A lysine stands out from one helix of this target, with acidic side chains on one side and a strip of hydrophobic ones close by. The protein is a copper-binding four-helix bundle from Algoriphagus, possibly one domain of a longer chain, and the binder is an antibody Fv.

Target: MNTVNKITSSLIESCELCIDACVRCIDSCKGKPGMADCIKYCERCVDSCKDCIAANESSSLDRAVAMQHCVDACYNCAKECEKHEHDACIKCAEACRACIAECEMMLA

Starting design: VH: EVQLVESGGGLVQPGGSLRLSCAASGFTVSDYSMHWVRQAPGKGLEWVASISLRLGYTYYADSVKGRFTISADTSKNTAYLQMNSLRAEDTAVYYCARDNLGERYSALDYWGQGTLVTVSS VL: DIQMTQSPSSLSASVGDRVTITCRASQSIRKFLAWYQQKPGKAPKLLIYSASSLQSGVPSRFSGSRSGTDFTLTISSLQPEDFATYYCQQDLRKLQTFGQGTKVEIK

Co-folded model of the target and the binder:
Amino acid sequence: MNTVNKITSSLIESCELCIDACVRCIDSCKGKPGMADCIKYCERCVDSCKDCIAANESSSLDRAVAMQHCVDACYNCAKECEKHEHDACIKCAEACRACIAECEMMLA
Amino acid sequence: EVQLVESGGGLVQPGGSLRLSCAASGFTVSDYSMHWVRQAPGKGLEWVASISLRLGYTYYADSVKGRFTISADTSKNTAYLQMNSLRAEDTAVYYCARDNLGERYSALDYWGQGTLVTVSS
Amino acid sequence: DIQMTQSPSSLSASVGDRVTITCRASQSIRKFLAWYQQKPGKAPKLLIYSASSLQSGVPSRFSGSRSGTDFTLTISSLQPEDFATYYCQQDLRKLQTFGQGTKVEIK
Repeated sequence: MNTVNKITSSLIESCELCIDACVRCIDSCKGKPGMADCIKYCERCVDSCKDCIAANESSSLDRAVAMQHCVDACYNCAKECEKHEHDACIKCAEACRACIAECEMMLA
Repeated sequence: EVQLVESGGGLVQPGGSLRLSCAASGFTVSDYSMHWVRQAPGKGLEWVASISLRLGYTYYADSVKGRFTISADTSKNTAYLQMNSLRAEDTAVYYCARDNLGERYSALDYWGQGTLVTVSS
Repeated sequence: DIQMTQSPSSLSASVGDRVTITCRASQSIRKFLAWYQQKPGKAPKLLIYSASSLQSGVPSRFSGSRSGTDFTLTISSLQPEDFATYYCQQDLRKLQTFGQGTKVEIK
């Protein structure tokens, strides 16, 4: 496996893990007062991570744009989730920041 | 209880217009992605359009792009499909469905009963 | 666009048979695939999401799996109520696509 395939595979796996963490966070936060922003940012993060996966799986010419949108969504999600002490929020923020690191490495 | 009820189908001539409604109860349409999926007689499922007010998108199948418009009215908790320039190949049962962004990763967990659109001269 | 190719288009089986239906994606969709069951005159019903996760209320005789871009729906012991048409759907891209369907008929 060449270096480019390893980096792209790591990014896609990180995005998939981030999606899983955000979905669990959404489920944990539903119906709880004060958690509307957390749910909103997690949903935007899931959406951006799916776009990032799709762009990188197809080797799309727009993958850099998708990765930058993913960085922005994951930053907003991580900042919001870090305001809360729920285990699901903590794990979601960690996954979002790991995904940011993968995307920024590819964009550099 | 989650429920979706489509209405507005009927017989229309080619080139005509119809507006389909999908009245939702048991959930708020602005919290979900709403979809229209159609099925021509004896044929398979074909996705038509999607809207998410929360995520800020609309998407259309190529076969309907420019002719159909999906929208939602949060005050009536209803999604709509405006169908213009109808063709014989648009003849189908039209379902609305919601996806649950939580556990289901955009899976269509609830569907309406469908409304029949027949485009015939 | 991502094409979803189901096979077979139809099959005949007896109650108690093990039935396997396949769906192939034209490119990688990771685990973002759902399976639906549709009976004549009824709306589709969600069975499986995320390739292998069972929807609430769906019997455990239904299972889903993924190998690369190949996905399978398995019914371990076919029951009379399982005679229906089954569809796969990719849900990675917003331009949604369904497979063509697989009709399961009584032998």

HC and LC mark the antibody's heavy and light chains, and residues without either label belong to the target, like that lysine, K50. Numbering runs sequentially along each chain. Every structure here, and every gain, loss or tie in binding, is a computed estimate rather than a measurement. Each round edits the incumbent, the best design so far, and is compared with it.

Round 1: what does HC N100→E do in CDR-H3?

Prediction: binding stays about the same. The asparagine has no steady contact, while the glutamate forms a salt bridge with K30, in a target loop. An exposed ion pair may barely repay the cost of shedding water. The incumbent stays.

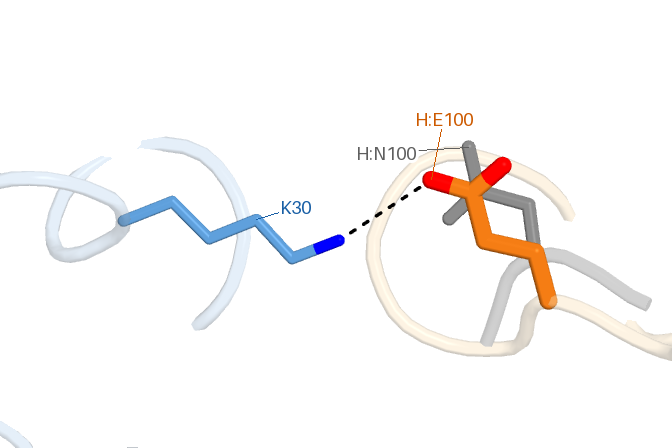
HC N100→E near K30, with the old side chain gray, the new one orange and target residues blue. Each close-up shows one of several predicted models, with close polar atoms joined by dashes; the text follows the consensus of the predictions, so the two can differ.

Round 2: what happens with LC R30→G and LC R93→G together?

Prediction: the variant binds far more weakly. LC R30, in CDR-L1, lies against I12 and E16 and forms salt bridges with E16 and E57, while LC R93, in CDR-L3, rests on A54. Glycine offers neither reach nor charge, and the variant finds no reliable placement on the target. Either edit could be responsible, and neither is kept.

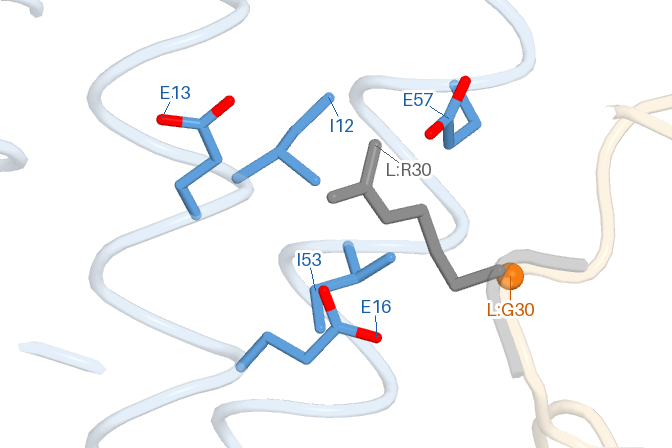
LC R30→G near I12, E16 and E57, with the variant laid onto the earlier design's pose.

Round 3: how does HC L101→I fare alongside LC R93→G?

Prediction: much weaker binding. HC L101, in CDR-H3, originally leans on E43, but the variant's position is too uncertain to assign new contacts. LC R93→G is shared with the previous round, which makes it a suspect without isolating it. Both edits are dropped.

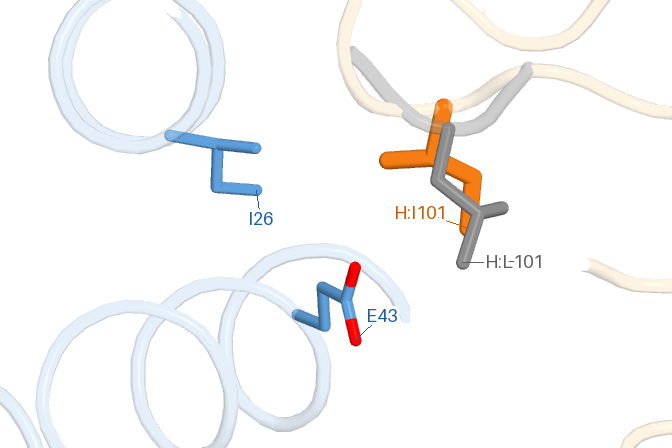
HC L101→I near I26 and E43.

Round 4: what comes of LC S28→N with LC D91→N?

Prediction: this pair binds more tightly. In CDR-L1, LC N28 still rests against E57 but lacks the serine's hydrogen bond. In CDR-L3, LC N91 preserves the backbone hydrogen bond to K50. The contacts do not explain the gain. Removing a negative charge near an acidic surface may help, but the edits are not tested separately. Both enter the incumbent.

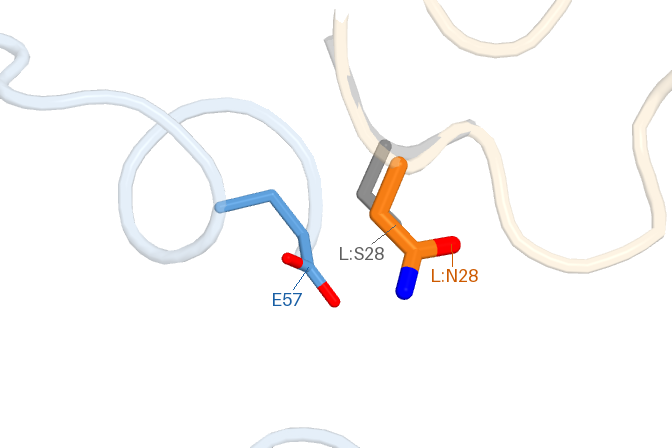
LC S28→N beside E57.

Round 5: what about HC Y105→R, in CDR-H3?

Prediction: the design binds more weakly. The tyrosine covers I19 and V23 and hydrogen-bonds to D20, whereas arginine makes no lasting contact. A ring with a polar tip seems to suit this spot, where hydrophobic surface meets an acid. Tyrosine stays.

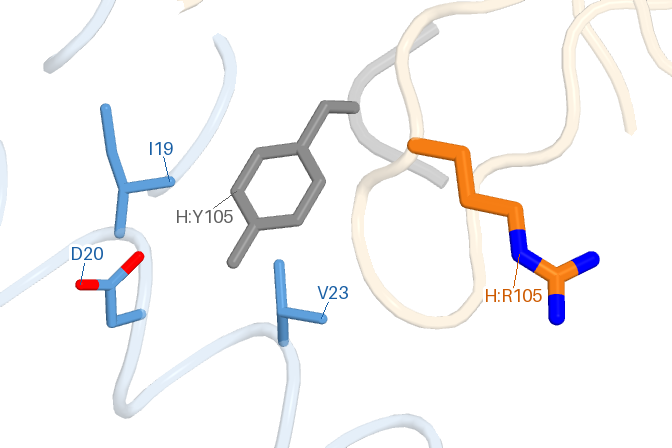
HC Y105→R near I19, D20 and V23.

Round 6: what follows from HC S106→G, one position along?

Prediction: binding tightens. The serine's hydrogen bond to K50 disappears, and glycine only grazes that lysine, but the backbone of HC Y105 now hydrogen-bonds to it instead. Glycine's small size and flexibility may let the loop settle more favorably around K50. The edit is carried forward.

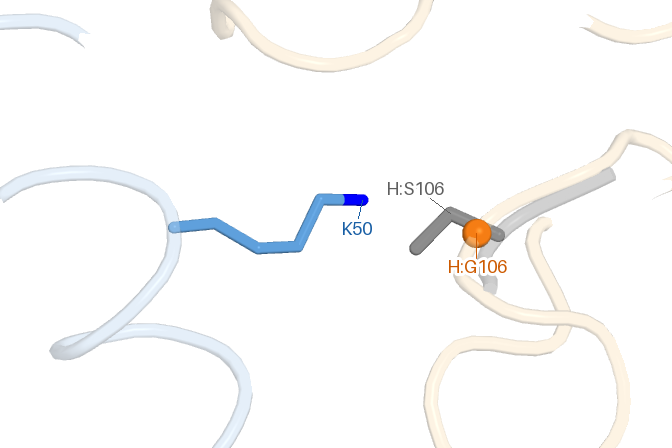
HC S106→G beside K50.

Round 7: how does CDR-L3 respond to LC K94→E?

Prediction: the variant binds far more weakly. The lysine forms salt bridges with D47 and D51, and glutamate replaces them with a negative charge close to D47. HC L55, in CDR-H2, also leaves D47, and both it and HC L101 pick up E43. Trading attraction for repulsion is the likely cause, and the lysine remains.

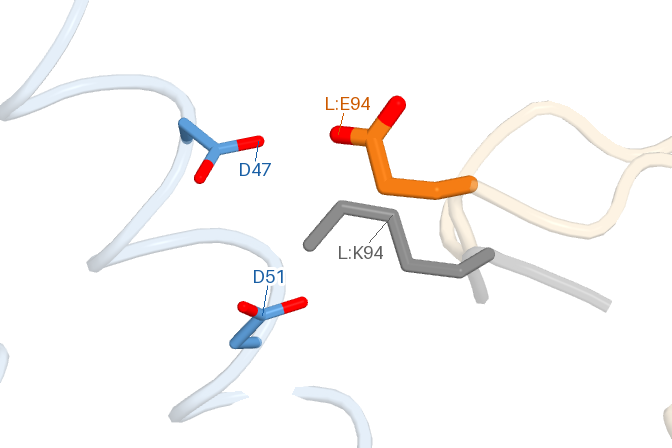
LC K94→E facing D47 and D51.

Round 8: what is the effect of LC L92→V, in the same loop?

Prediction: weaker binding. Leucine nestles against I53, A54 and K50, whose long hydrocarbon stem can serve as a packing surface. Valine is also hydrophobic but hardly reaches them, so length appears to matter. The incumbent is unchanged.

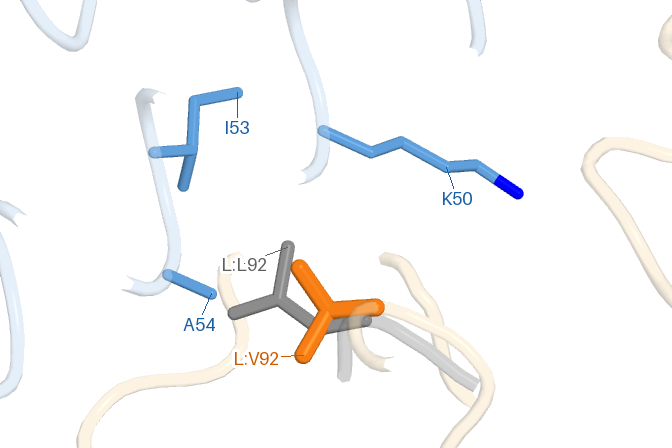
LC L92→V near K50, I53 and A54.

Round 9: what if HC Y105→D is combined with LC L92→R?

Prediction: binding is much weaker. The original residues cover I19 and V23 on one helix and K50, I53 and A54 on another. The variant has no dependable pose. Putting charges on these hydrophobic patches is plausibly costly, though the blame cannot be divided. Neither edit survives.

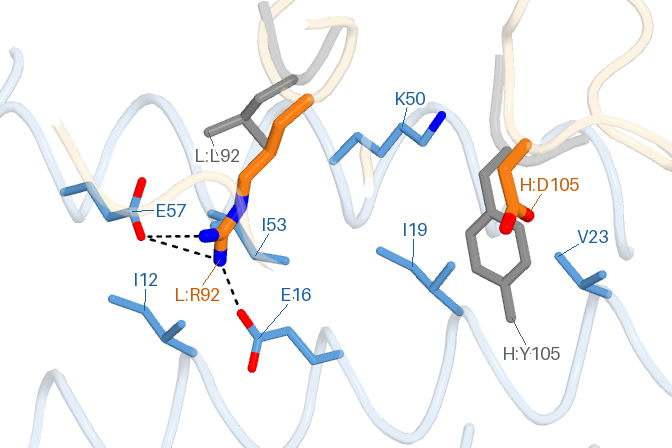
HC Y105→D and LC L92→R, with I19, V23, K50 and I53 among the target residues shown.

Round 10: what does HC L101→I do alone?

Prediction: the variant binds about as tightly as the incumbent. Leucine by now lies against V46, D47 and K50, while isoleucine touches E43 instead. Either aliphatic shape seems acceptable. This points further toward LC R93→G in round 3, although the background has since changed. Leucine is retained.

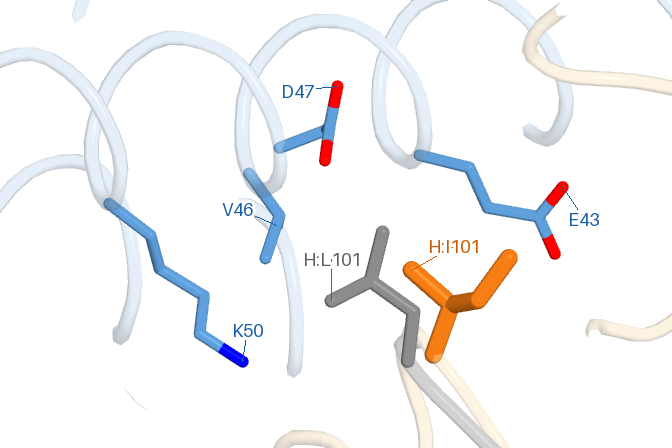
HC L101→I among E43, V46, D47 and K50.

Round 11: what about LC F32→Y, in CDR-L1?

Prediction: no real change in binding. Phenylalanine contacts I19, K50 and I53. Tyrosine keeps K50 and I53, lets go of I19, and gains no hydrogen bond through its hydroxyl. The shared ring probably does the work, and phenylalanine stays.

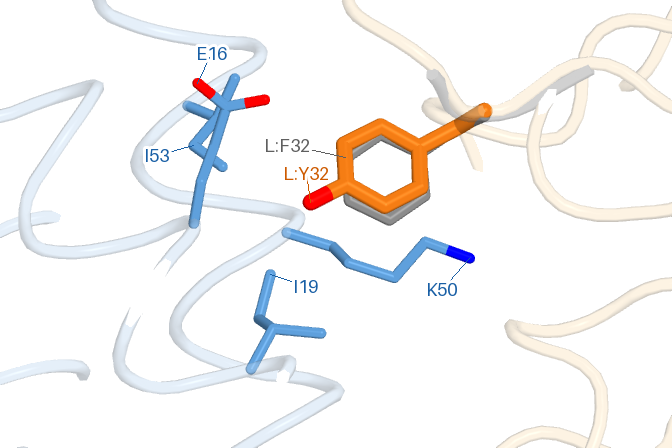
LC F32→Y near I19, K50 and I53.

Round 12: how does LC K94→I turn out?

Prediction: it binds more weakly. Isoleucine finds no steady partner in place of the salt bridges to D47 and D51. HC L55 again loses D47, and HC L101 gains E43. The penalty is milder than with glutamate, suggesting that losing the attraction hurts and adding repulsion hurts further. The edit is discarded.

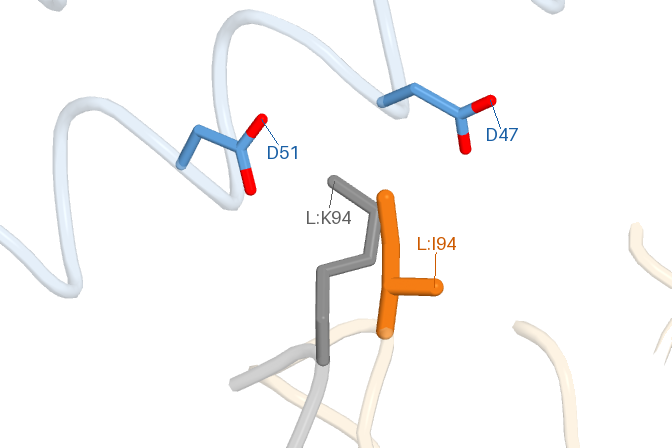
LC K94→I facing D47 and D51.

Round 13: what does HC G102→L bring to CDR-H3?

Prediction: the design binds more tightly. Glycine only brushes V23 and I26, whereas leucine fits against I26, E43 and V46, probably burying hydrophobic surface that was left uncovered. HC L55 also gains E43, and HC E103 no longer sits close to the like-charged D27. This becomes the incumbent.

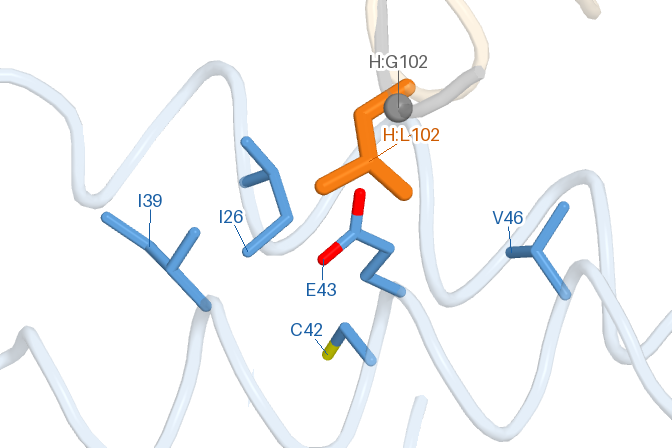
HC G102→L among I26, I39, C42, E43 and V46.

Round 14: what results from HC L55→F with HC Y105→H?

Prediction: binding weakens. Phenylalanine touches E43, R44 and D47 just as leucine does. Histidine keeps the backbone hydrogen bond to K50 but gives up I19, V23 and D20. LC F32 also slips off I19, and LC L92 off K50. The lost tyrosine is the likelier cause, in line with round 5, but it is not isolated here. Both edits are set aside.

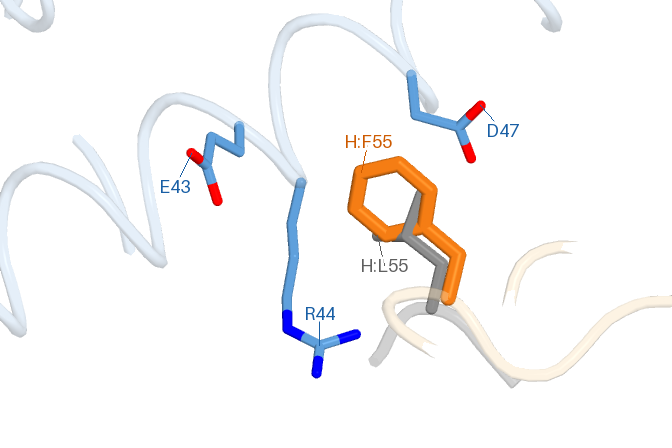
HC L55→F against E43, R44 and D47.

Round 15: what happens with LC K31→I, in CDR-L1?

Prediction: this variant binds more weakly. The lysine's salt bridge with D20 goes, and isoleucine forms no stable contact. HC L101 gains K50, but LC F32 loses I19, and LC R93 loses a hydrogen bond it now makes to S58. The charge pair may help seat the light chain, and lysine is kept.

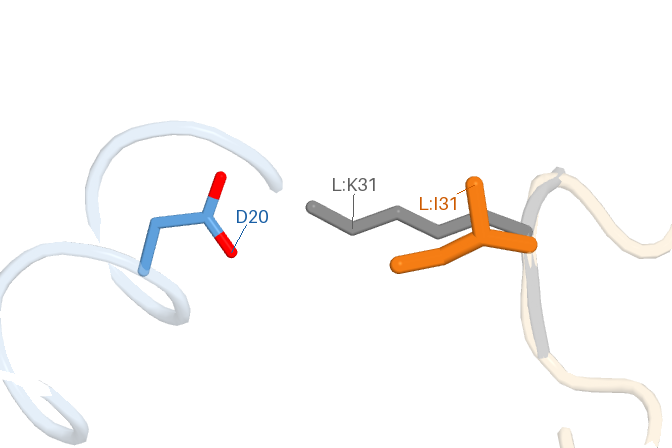
LC K31→I near D20.

Round 16: how do HC L102→G and LC R30→G play out together?

Prediction: far weaker binding. The first edit undoes round 13. The second leaves glycine just skimming E16, where arginine spans I12, E16, I53 and E57. New contacts, including LC Q27 on E57 and an LC K31 backbone hydrogen bond to E16, apparently cannot compensate, and the HC Y105 bond to K50 is lost too. The drop exceeds the gain in round 13, suggesting that both edits contribute. The incumbent holds.

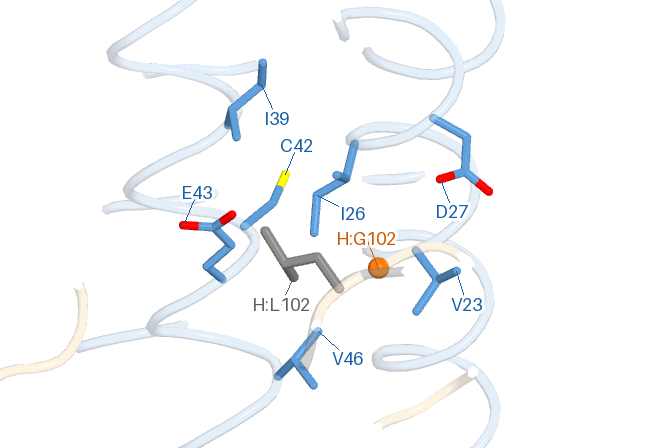
HC L102→G near V23, I26, E43 and V46.

Round 17: what of LC N28→D paired with LC R30→Y?

Prediction: the pair binds much more weakly. Tyrosine still covers I12 and I53 but cannot form the salt bridges to E16 and E57, and aspartate scarcely meets E57. Contacts from LC F32 to I19, LC L92 to K50 and LC R93 to S58 also vanish. Both edits make the loop more negative opposite glutamates, a likely shared cause. Neither is adopted.

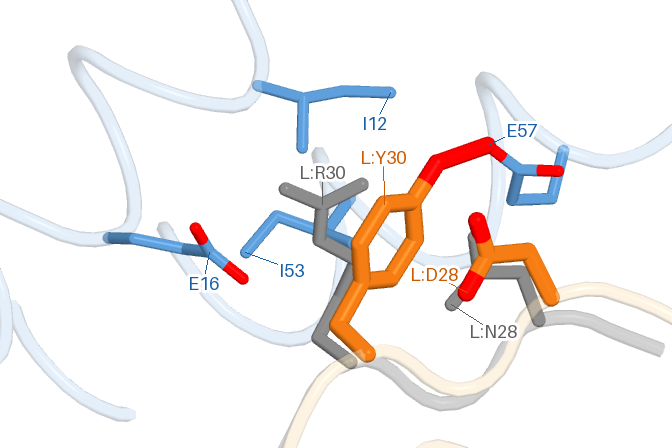
LC R30→Y and LC N28→D near I12, E16, I53 and E57.

Round 18: what does HC L101→F do?

Prediction: the design binds more weakly. Phenylalanine keeps V46 and D47 and adds E43, but HC Y105 loses its backbone bond to K50 and LC F32 loses I19. Since isoleucine was tolerated, the bulkier ring may be displacing other parts of the interface. Leucine stays.

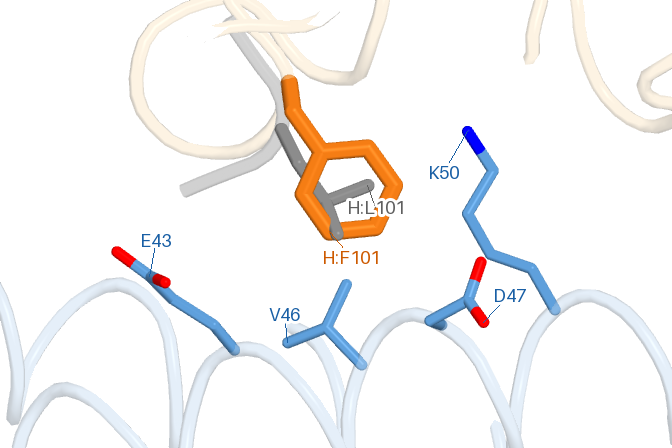
HC L101→F among E43, V46, D47 and K50.

The best design overall comes from round 13 and carries LC S28→N, LC D91→N, HC S106→G and HC G102→L. It is predicted to bind far more tightly than the start, with a confidently modelled interface.

Final design: VH: EVQLVESGGGLVQPGGSLRLSCAASGFTVSDYSMHWVRQAPGKGLEWVASISLRLGYTYYADSVKGRFTISADTSKNTAYLQMNSLRAEDTAVYYCARDNLLERYGALDYWGQGTLVTVSS VL: DIQMTQSPSSLSASVGDRVTITCRASQNIRKFLAWYQQKPGKAPKLLIYSASSLQSGVPSRFSGSRSGTDFTLTISSLQPEDFATYYCQQNLRKLQTFGQGTKVEIK

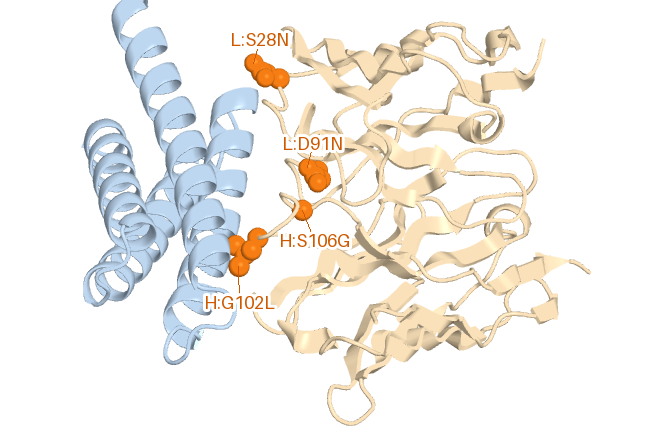
The final complex, with the target pale blue, the binder pale orange and side chains that differ from the start as orange spheres.

So what does this target want? The predictions favor positive side chains opposite its acids: LC K94 at D47 and D51, LC K31 at D20, and LC R30 at E16 and E57, though that arginine is only ever edited alongside another residue. HC R54 also pairs with E43 but goes untested.

On the hydrophobic patches, they favor leucine at HC 102 against I26 and V46, leucine at LC 92 against I53 and A54, and tyrosine at HC 105 across I19, V23 and D20. Either ring tried suits LC 32, and leucine or isoleucine suits HC 101. Around K50, they favor backbone hydrogen bonds from HC Y105 and LC N91, with glycine at HC 106.

The predictions argue against placing acids opposite the acidic patches, putting charges on the hydrophobic ones, shortening LC L92 or crowding HC 101 with a ring. Stripping LC R93 to glycine also looks risky.